Target: alpha amylase inhibitor from Amycolatopsis: MTTIWRWTAALAATLGAISLTTAAPAFAAETAKVAPAEAAPSCFSVRQWEDLKITGFRSYAEVKNNCSRAYRVRVIWKLDFDGSCKSVLPGTGFTEWRQGKMPSVDEIRLC

Starting design, an antibody Fv with heavy chain H: and light chain L:, each numbered sequentially: VH: EVQLLESGPGLVKPSQTLSLTCTVSGGSISTERRYWSWIRQHPGKGLEWIGYIYPGGTALYNPSLKSRVAMSVDTSKNQFSLTLSSVTAADTAVYYCARLGTINLPLDIWGQGTLVTVSS VL: DIQMTQSPSSLSASVGDRVTIACRASQSINQYLNWYQQKPGKAPKLLIYAADILESGVPSRFSGSGSGTDFTLTISSVRPEDFATYFCQQSDDILLTFGQGTKVDIK

The predicted pose of the binder on its target:
Amino acid sequence: MTTIWRWTAALAATLGAISLTTAAPAFAAETAKVAPAEAAPSCFSVRQWEDLKITGFRSYAEVKNNCSRAYRVRVIWKLDFDGSCKSVLPGTGFTEWRQGKMPSVDEIRLC
Amino acid sequence: EVQLLESGPGLVKPSQTLSLTCTVSGGSISTERRYWSWIRQHPGKGLEWIGYIYPGGTALYNPSLKSRVAMSVDTSKNQFSLTLSSVTAADTAVYYCARLGTINLPLDIWGQGTLVTVSS
Amino acid sequence: DIQMTQSPSSLSASVGDRVTIACRASQSINQYLNWYQQKPGKAPKLLIYAADILESGVPSRFSGSGSGTDFTLTISSVRPEDFATYFCQQSDDILLTFGQGTKVDIK
């Protein structure tokens, strides 16, 4: 049993993908020392809720890309660490959470 | 309710092309706005993702298979298809088609699977 | 490349036992993990997405937890129908990868 398919994940993203994992983020980083942080397009949507777990309350955010193209985005949280940069295909989304009731989403930011 | 069914030959000779079709019923590929996927499971082993495709021809493939794999959608027949070229015994597996969910990319509906054996 | 490692590879449990299955990612995947159940001769079935959200129709005895690199699937009181192999799958990367599976046998 080999791990070959796991090994090549980063490179394959450039081939059949909606250009969400192409060199665009790398080109942006390579061509600019510091780029201004930009909000995600308004076609991104966020739904928030809380849930009580054994370890206390959690604040959830569901982020959805309702745009026609892929973007790389991160969740900017109030009162907790920001999310990592994530590629999001058109029509798809993801869920994040932070511990407690106080964290909430500030914005969804391009990265 | 949406259901998926794989079809195609169960036996393929080495160096030939494996071709499979997934037929969708109880729903429409053209209206669901989903990604459609192929996954395989080698005998006695785990799951390997092959790729997924959006209607209109946009596809993403597992890099380890990319040079040999192609996927397509035929919305008029409510089907999507997989081809894998230059097969060897290592391509013997149960092949599944599945629908990709929208939040966190789960595979939320699966076909029953079809065994493809690559043998002389 | 995100490698998913499950433990244990197999376990046996009596009806009513609490069963815990671990899944570890080779790098942080935040909360982007899905769990599947596969019974012998059948296709996998989605149980949990986003680490801890139950799919519709999944019994409440199933739960998921974890974030970052370490994740857990728990069956609070195992039943005979829970005899199956369980897989985790990450979706932090759009190139999907699965754990190798954990077989749960009922004593």

Structures and rankings here were all computed, the rankings from a model's score for the interface; nothing was measured in the lab.

Step 1: H:A59N

The baseline (the best design so far) was the starting design, and the substitution was H:A59N in CDR-H2. It ranked about the same, so the baseline stayed. Neither the small alanine nor the polar asparagine made a steady contact with the target. The modelled pose shifted, but a side chain away from the interface probably has little direct influence.

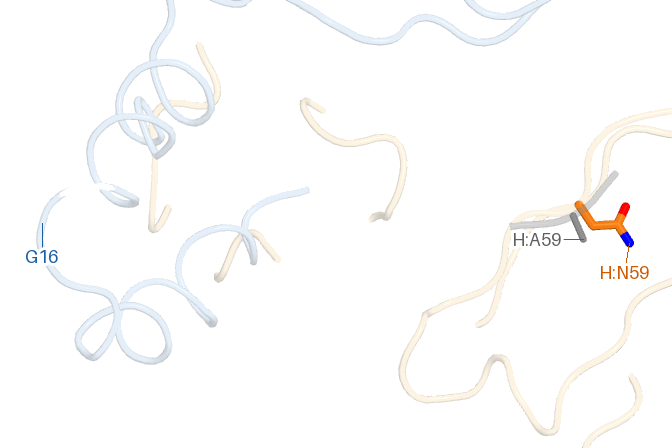
H:A59N near target G16, with the old side chain gray, the new one orange and the target's residues blue. Throughout, dashed lines are the polar contacts of just the one model drawn; some don't hold up in repeat predictions, and the text doesn't count them.

Step 2: H:L105I

In CDR-H3, the substitution was H:L105I. The variant ranked worse and was dropped. H:L105 had packed on target T92; H:I105 made no steady contact, and the pose shifted. Both side chains are nonpolar and equal in size, so the likelier cause is shape: isoleucine branches closer to the backbone.

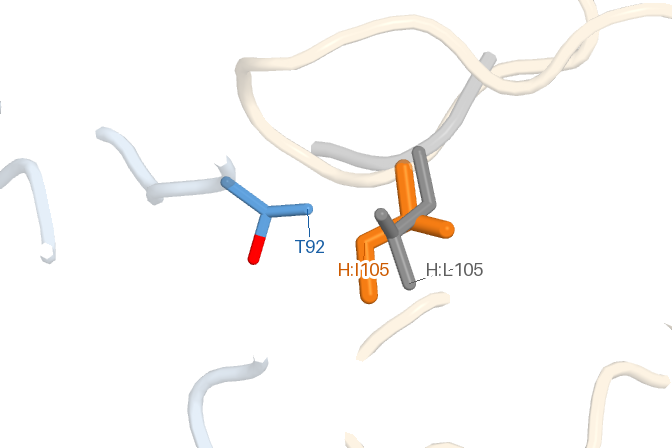
H:L105I beside target T92.

Step 3: L:I94V

This step made the substitution L:I94V in CDR-L3. By the score there was little to separate it from the baseline, which was kept. Both side chains packed on target L89, although the pose shifted. Valine is slightly smaller but just as nonpolar, which probably explains why the swap was tolerated.

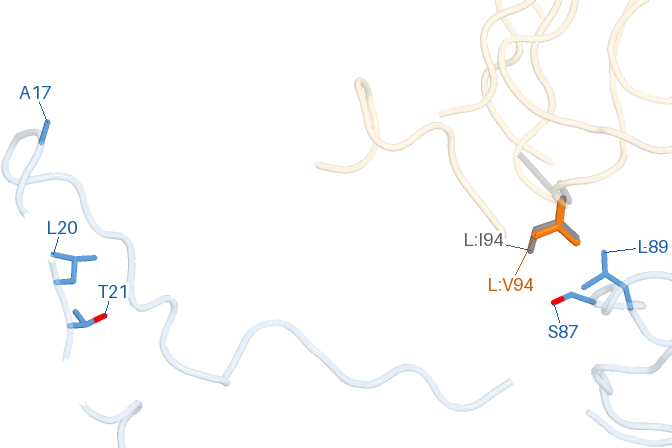
L:I94V with target A17, L20, T21, S87 and L89.

Step 4: H:Y35D

H:Y35D was the substitution, in CDR-H1. It was predicted to bind far worse, and the baseline did not change. H:Y35 had packed on target L89 and T92, and its side chain had hydrogen-bonded to the backbone of P90. With aspartate the model found no pose it could trust. A short, charged side chain is probably a poor replacement for an aromatic ring against leucine.

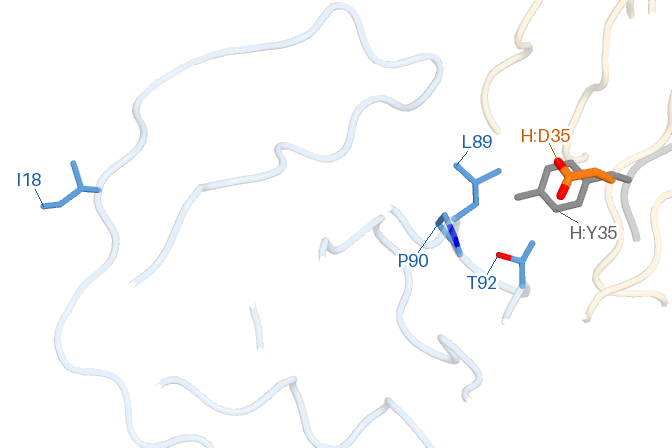
H:Y35D with target I18, L89, P90 and T92.

Step 5: L:Y32W

The substitution was L:Y32W, in CDR-L1. Predicted affinity fell a long way, so the variant was not carried forward. L:Y32 had packed on target K86, F94 and E96 and hydrogen-bonded to E96. No reliable pose emerged for tryptophan, so its contacts cannot be read. Its greater bulk may not have fitted here.

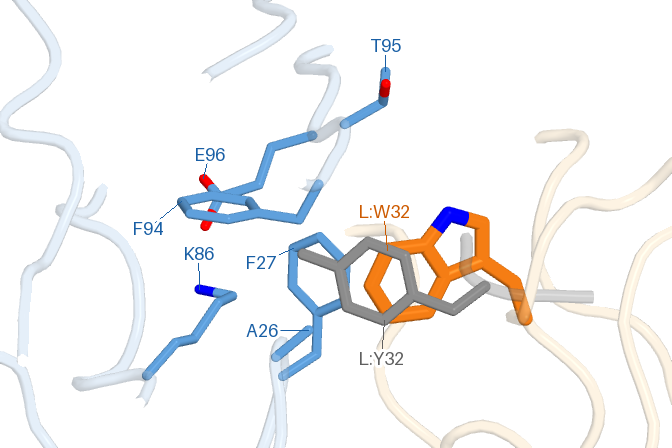
L:Y32W with target A26, F27, K86, F94, T95 and E96.

Step 6: H:N104A

Here the substitution was H:N104A, in CDR-H3. It was inferior by the score, and the baseline stood. H:N104 had paired backbone to backbone with target G93, packed on F94 and used its side chain to hydrogen-bond to the backbone of T95. H:A104 kept only the pairing with G93, in a shifted pose. Alanine's side chain is too small and nonpolar to replace the other two contacts, a likely reason for the drop.

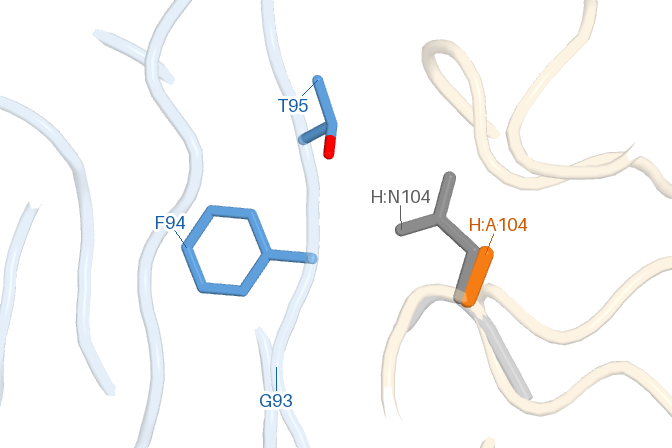
H:N104A with target G93, F94 and T95.

Step 7: H:L60T and H:L105Q

Two substitutions were made together: H:L60T in CDR-H2 and H:L105Q in CDR-H3. The pair ranked far worse and was discarded. H:L60 had touched nothing steadily, while H:L105 had packed on target T92. The variant had no dependable pose, so the contacts do not show which substitution did the damage, or whether both did.

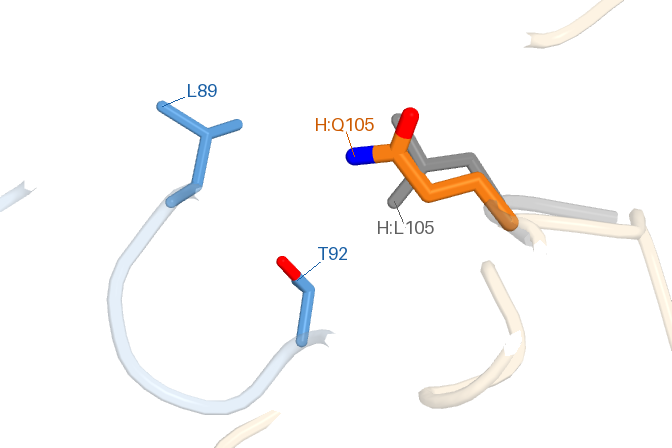
H:L105Q with target L89 and T92.

Step 8: H:T102N

The substitution was H:T102N in CDR-H3. Far worse was its ranking, and the baseline stayed. The contact of H:T102 was a backbone-backbone hydrogen bond with target G93, which asparagine could in principle also make. The model gave no confident placement for H:N102, and the contacts alone do not explain so large a fall.

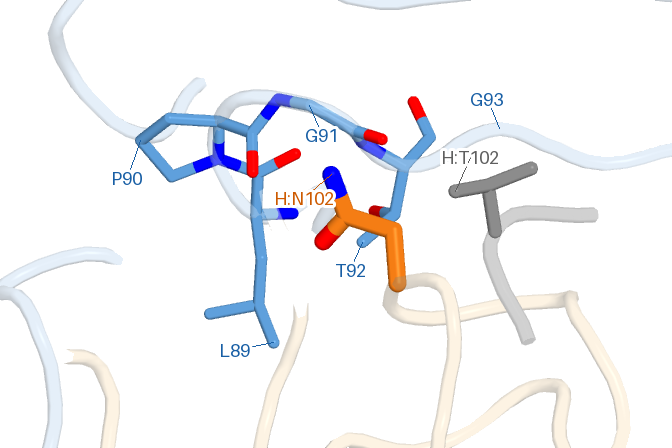
H:T102N laid onto the earlier design's pose, with target L89, P90, G91, T92 and G93.

Step 9: H:I103F

Next came the substitution H:I103F, in CDR-H3. It ranked better and became the new baseline. H:I103 had packed on target E62, G93 and F94; H:F103 held all three and added K64. The pose shifted, H:T102 now packed on K64 and T92, and the side chain of H:N104 gained a hydrogen bond to T95. The larger, flat phenylalanine probably covers more of this surface than isoleucine.

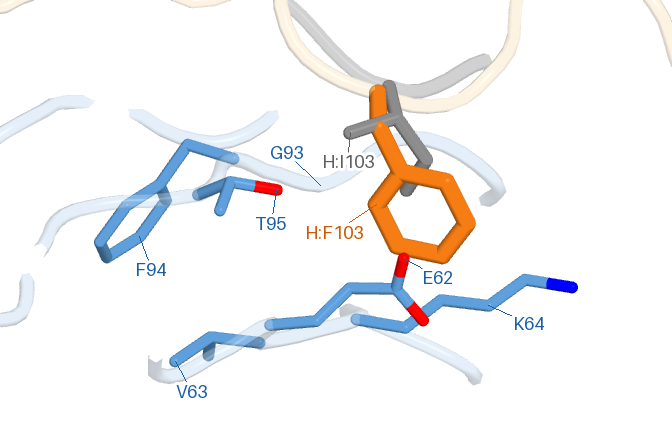
H:I103F with target E62, V63, K64, G93, F94 and T95.

Step 10: H:F103W

At the same position, the substitution was H:F103W. The variant was predicted to bind worse, leaving H:F103 in the baseline. Tryptophan packed on the same target residues as phenylalanine: E62, K64, G93 and F94. The recorded loss was elsewhere, in the hydrogen bond from L:D52 to target Y60. Extra aromatic bulk brought no new contact here, and the reason for the drop remains uncertain.

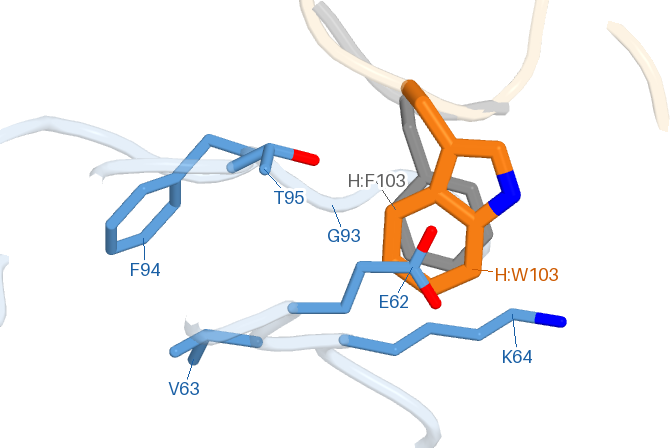
H:F103W with target E62, V63, K64, G93, F94 and T95.

Step 11: L:N30Y

In CDR-L1, the substitution was L:N30Y. Its ranking was level with the baseline, which was retained. L:N30 had hydrogen-bonded to target S84; L:Y30 packed on S84 instead, and L:D92 gained a salt bridge with target K86. One modest contact was probably traded for another, and the new salt bridge brought no visible gain.

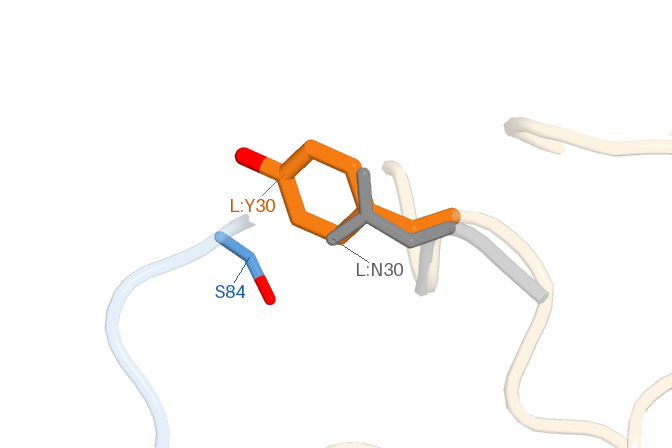
L:N30Y near target S84, with the old binder laid onto the new pose.

Step 12: H:N104Q

The substitution was H:N104Q, in CDR-H3. Predicted affinity fell, and the baseline kept its asparagine. H:Q104 preserved the backbone pairing with target G93, the packing on F94 and T95, and the hydrogen bond to the backbone of T95. It lost only the hydrogen bond to the T95 side chain. Glutamine carries the same polar group on a longer chain, so length is the probable problem.

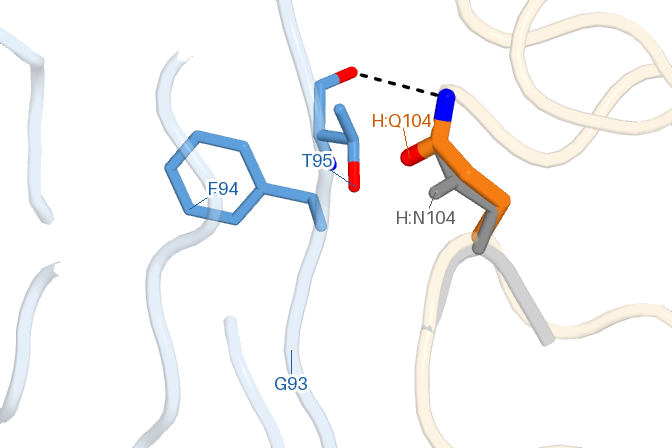
H:N104Q with target G93, F94 and T95.

Step 13: L:Q31I

This time the substitution was L:Q31I, in CDR-L1. It was superior by the score and became the baseline. L:Q31 had packed on target E96 and W97 and hydrogen-bonded to the backbone of W97, whereas L:I31 only grazed T95 and W97. Nearby, L:Y32 exchanged its hydrogen bond to E96 for one to the backbone of T95, and L:D92 gained a salt bridge with K86. L:D52 and L:I53 both lost contact with Y60. These mixed changes do not clearly explain the gain.

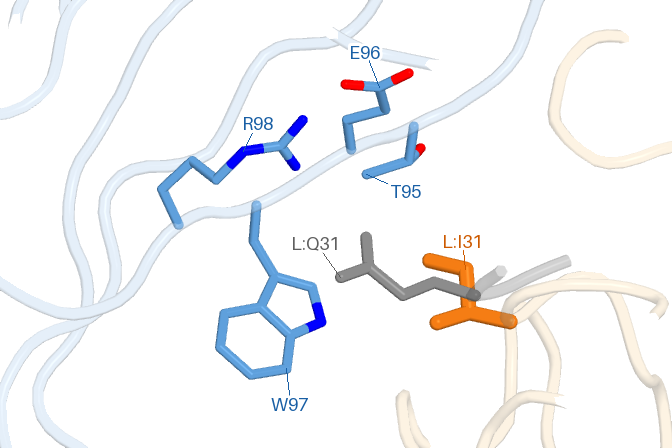
L:Q31I with target T95, E96, W97 and R98.

Step 14: H:F103Y and L:Y32D

The substitutions were H:F103Y in CDR-H3 and L:Y32D in CDR-L1. Together they ranked far worse, so neither was kept. H:Y103 still packed on target E62, K64 and G93, and added F94. L:Y32 had packed on K86 and F94 and hydrogen-bonded to the backbone of T95; L:D32 had only a salt bridge with K86. H:N104 also lost its hydrogen bond to the T95 side chain, while L:N30 and L:I31 gained contacts with S84 and E96. One salt bridge probably could not repay the lost aromatic packing, though the pair was never separated.

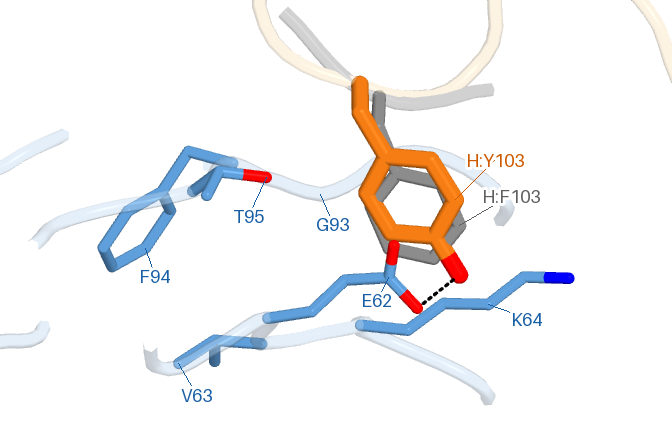
H:F103Y with target E62, V63, K64, G93, F94 and T95.

Step 15: H:T102N and L:I53M

H:T102N in CDR-H3 was combined with L:I53M in CDR-L2. The double substitution ranked worse and went no further. H:T102 had packed on target K64 and T92; H:N102 lost that packing but kept the backbone pairing with G93. L:I53 had no steady contact, and L:M53 made only a faint one with Y60. Asparagine is more polar than threonine, which may have cost packing, but the two effects cannot be divided.

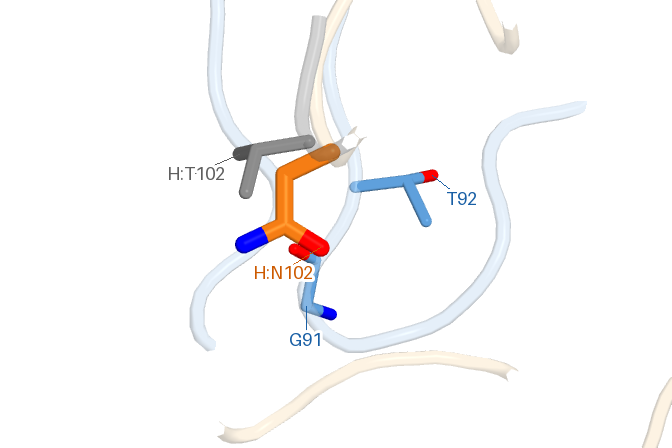
H:T102N with target G91 and T92, the old binder laid onto the new pose.

Step 16: H:Y35T and H:Y52R

The substitutions were H:Y35T in CDR-H1 and H:Y52R in CDR-H2. This variant was predicted to bind far worse, and the baseline was unchanged. H:Y35 had packed on target L89 and T92 and hydrogen-bonded to the backbone of P90, and H:Y52 had packed on L89. The model offered no trustworthy pose for the replacements. Removing both aromatic rings from around L89 probably hurt, but their shares are unknown.

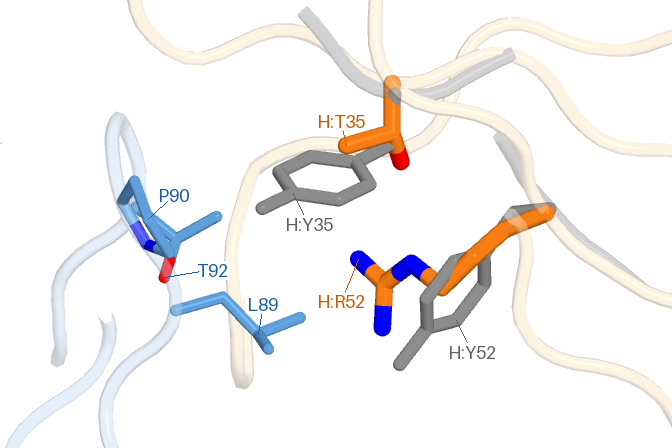
H:Y35T and H:Y52R laid onto the earlier design's pose, with target L89, P90 and T92.

Step 17: H:T102F and H:F103Y

Two neighbors in CDR-H3 changed together, with the substitutions H:T102F and H:F103Y. The result was inferior by a large margin, and the baseline held. H:T102 had packed on target K64 and T92 and paired with the backbone of G93; H:F103 had packed on E62, K64 and G93. No pose was reliable enough to show what replaced these contacts. A bulky ring at 102 may have crowded the loop, but neither substitution can be blamed alone.

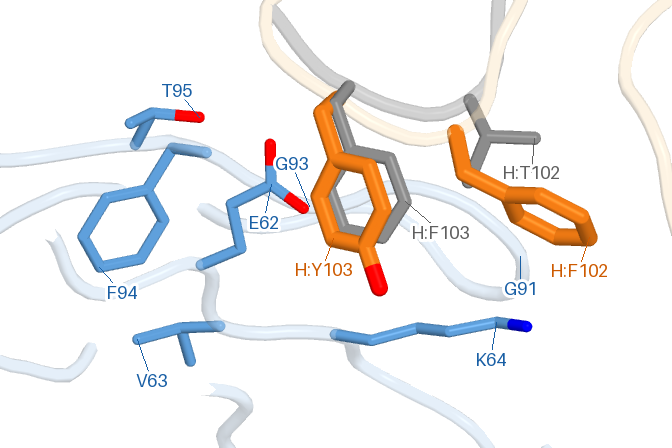
H:T102F and H:F103Y with target E62, V63, K64, G91, G93, F94 and T95.

Step 18: H:L105Q and L:Y32L

The substitutions were H:L105Q in CDR-H3 and L:Y32L in CDR-L1. The pair ranked better and became the baseline. H:L105 had packed on target T92; the side chain of H:Q105 instead hydrogen-bonded to the backbone of G93. L:L32 kept the packing on K86 and F94 but lost the hydrogen bond to the backbone of T95. In the shifted pose, L:I31 packed on T95 and L:I94 on S87, while H:T102 lost its packing and L:D92 its salt bridge. Leucine's nonpolar side chain probably suits F94, but the credit cannot be split.

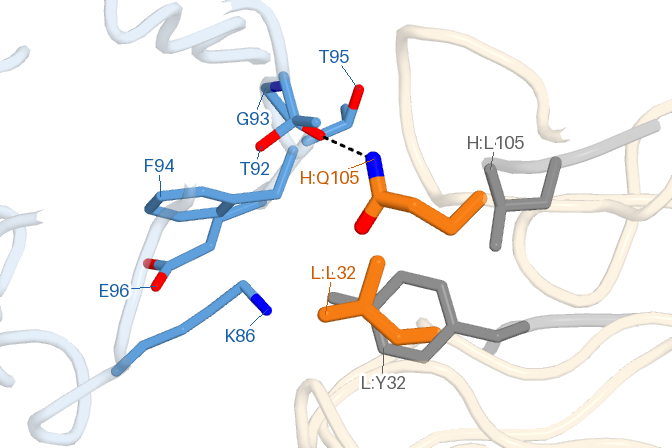
H:L105Q and L:Y32L with target K86, T92, G93, F94, T95 and E96.

The overall best was this last baseline, carrying H:I103F, H:L105Q, L:Q31I and L:Y32L, and it ranked far better than the starting design.

Final design: VH: EVQLLESGPGLVKPSQTLSLTCTVSGGSISTERRYWSWIRQHPGKGLEWIGYIYPGGTALYNPSLKSRVAMSVDTSKNQFSLTLSSVTAADTAVYYCARLGTFNQPLDIWGQGTLVTVSS VL: DIQMTQSPSSLSASVGDRVTIACRASQSINILLNWYQQKPGKAPKLLIYAADILESGVPSRFSGSGSGTDFTLTISSVRPEDFATYFCQQSDDILLTFGQGTKVDIK

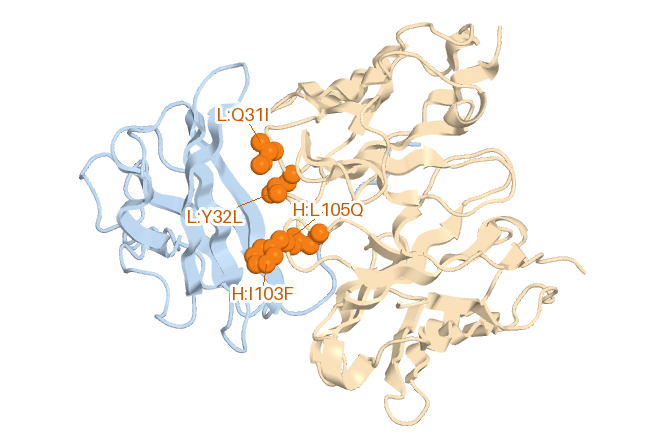
The whole final complex, with the target pale blue, the binder pale orange and the side chains that differ from the start as orange spheres.

What this target wants from a binder

The predictions favor a heavy chain that grips the target's L89 to T95 stretch. Keep tyrosine at H:35, where aspartate ranked far worse, and preferably at H:52, which was tested only alongside a change at H:35. Both pack on L89. At H:103, phenylalanine is favored over isoleucine and tryptophan; tyrosine failed to help in two combinations, so the case against it is weaker. H:104 needs asparagine, whose size and polarity serve F94 and T95 better than alanine or glutamine. Threonine is the safest choice at H:102, beside G93. Glutamine at H:105 depends on context: it appeared in one losing pair and one winning pair.

On the light chain, isoleucine is favored at L:31, near T95 and W97. At L:32, leucine did well as part of a pair, against K86 and F94; tryptophan and probably aspartate are best avoided. L:94 should stay nonpolar to meet L89. L:D52 forms a salt bridge with R58, and L:S91 and L:D92 hydrogen-bond to K86 through their backbones, but none of these three was tested by substitution.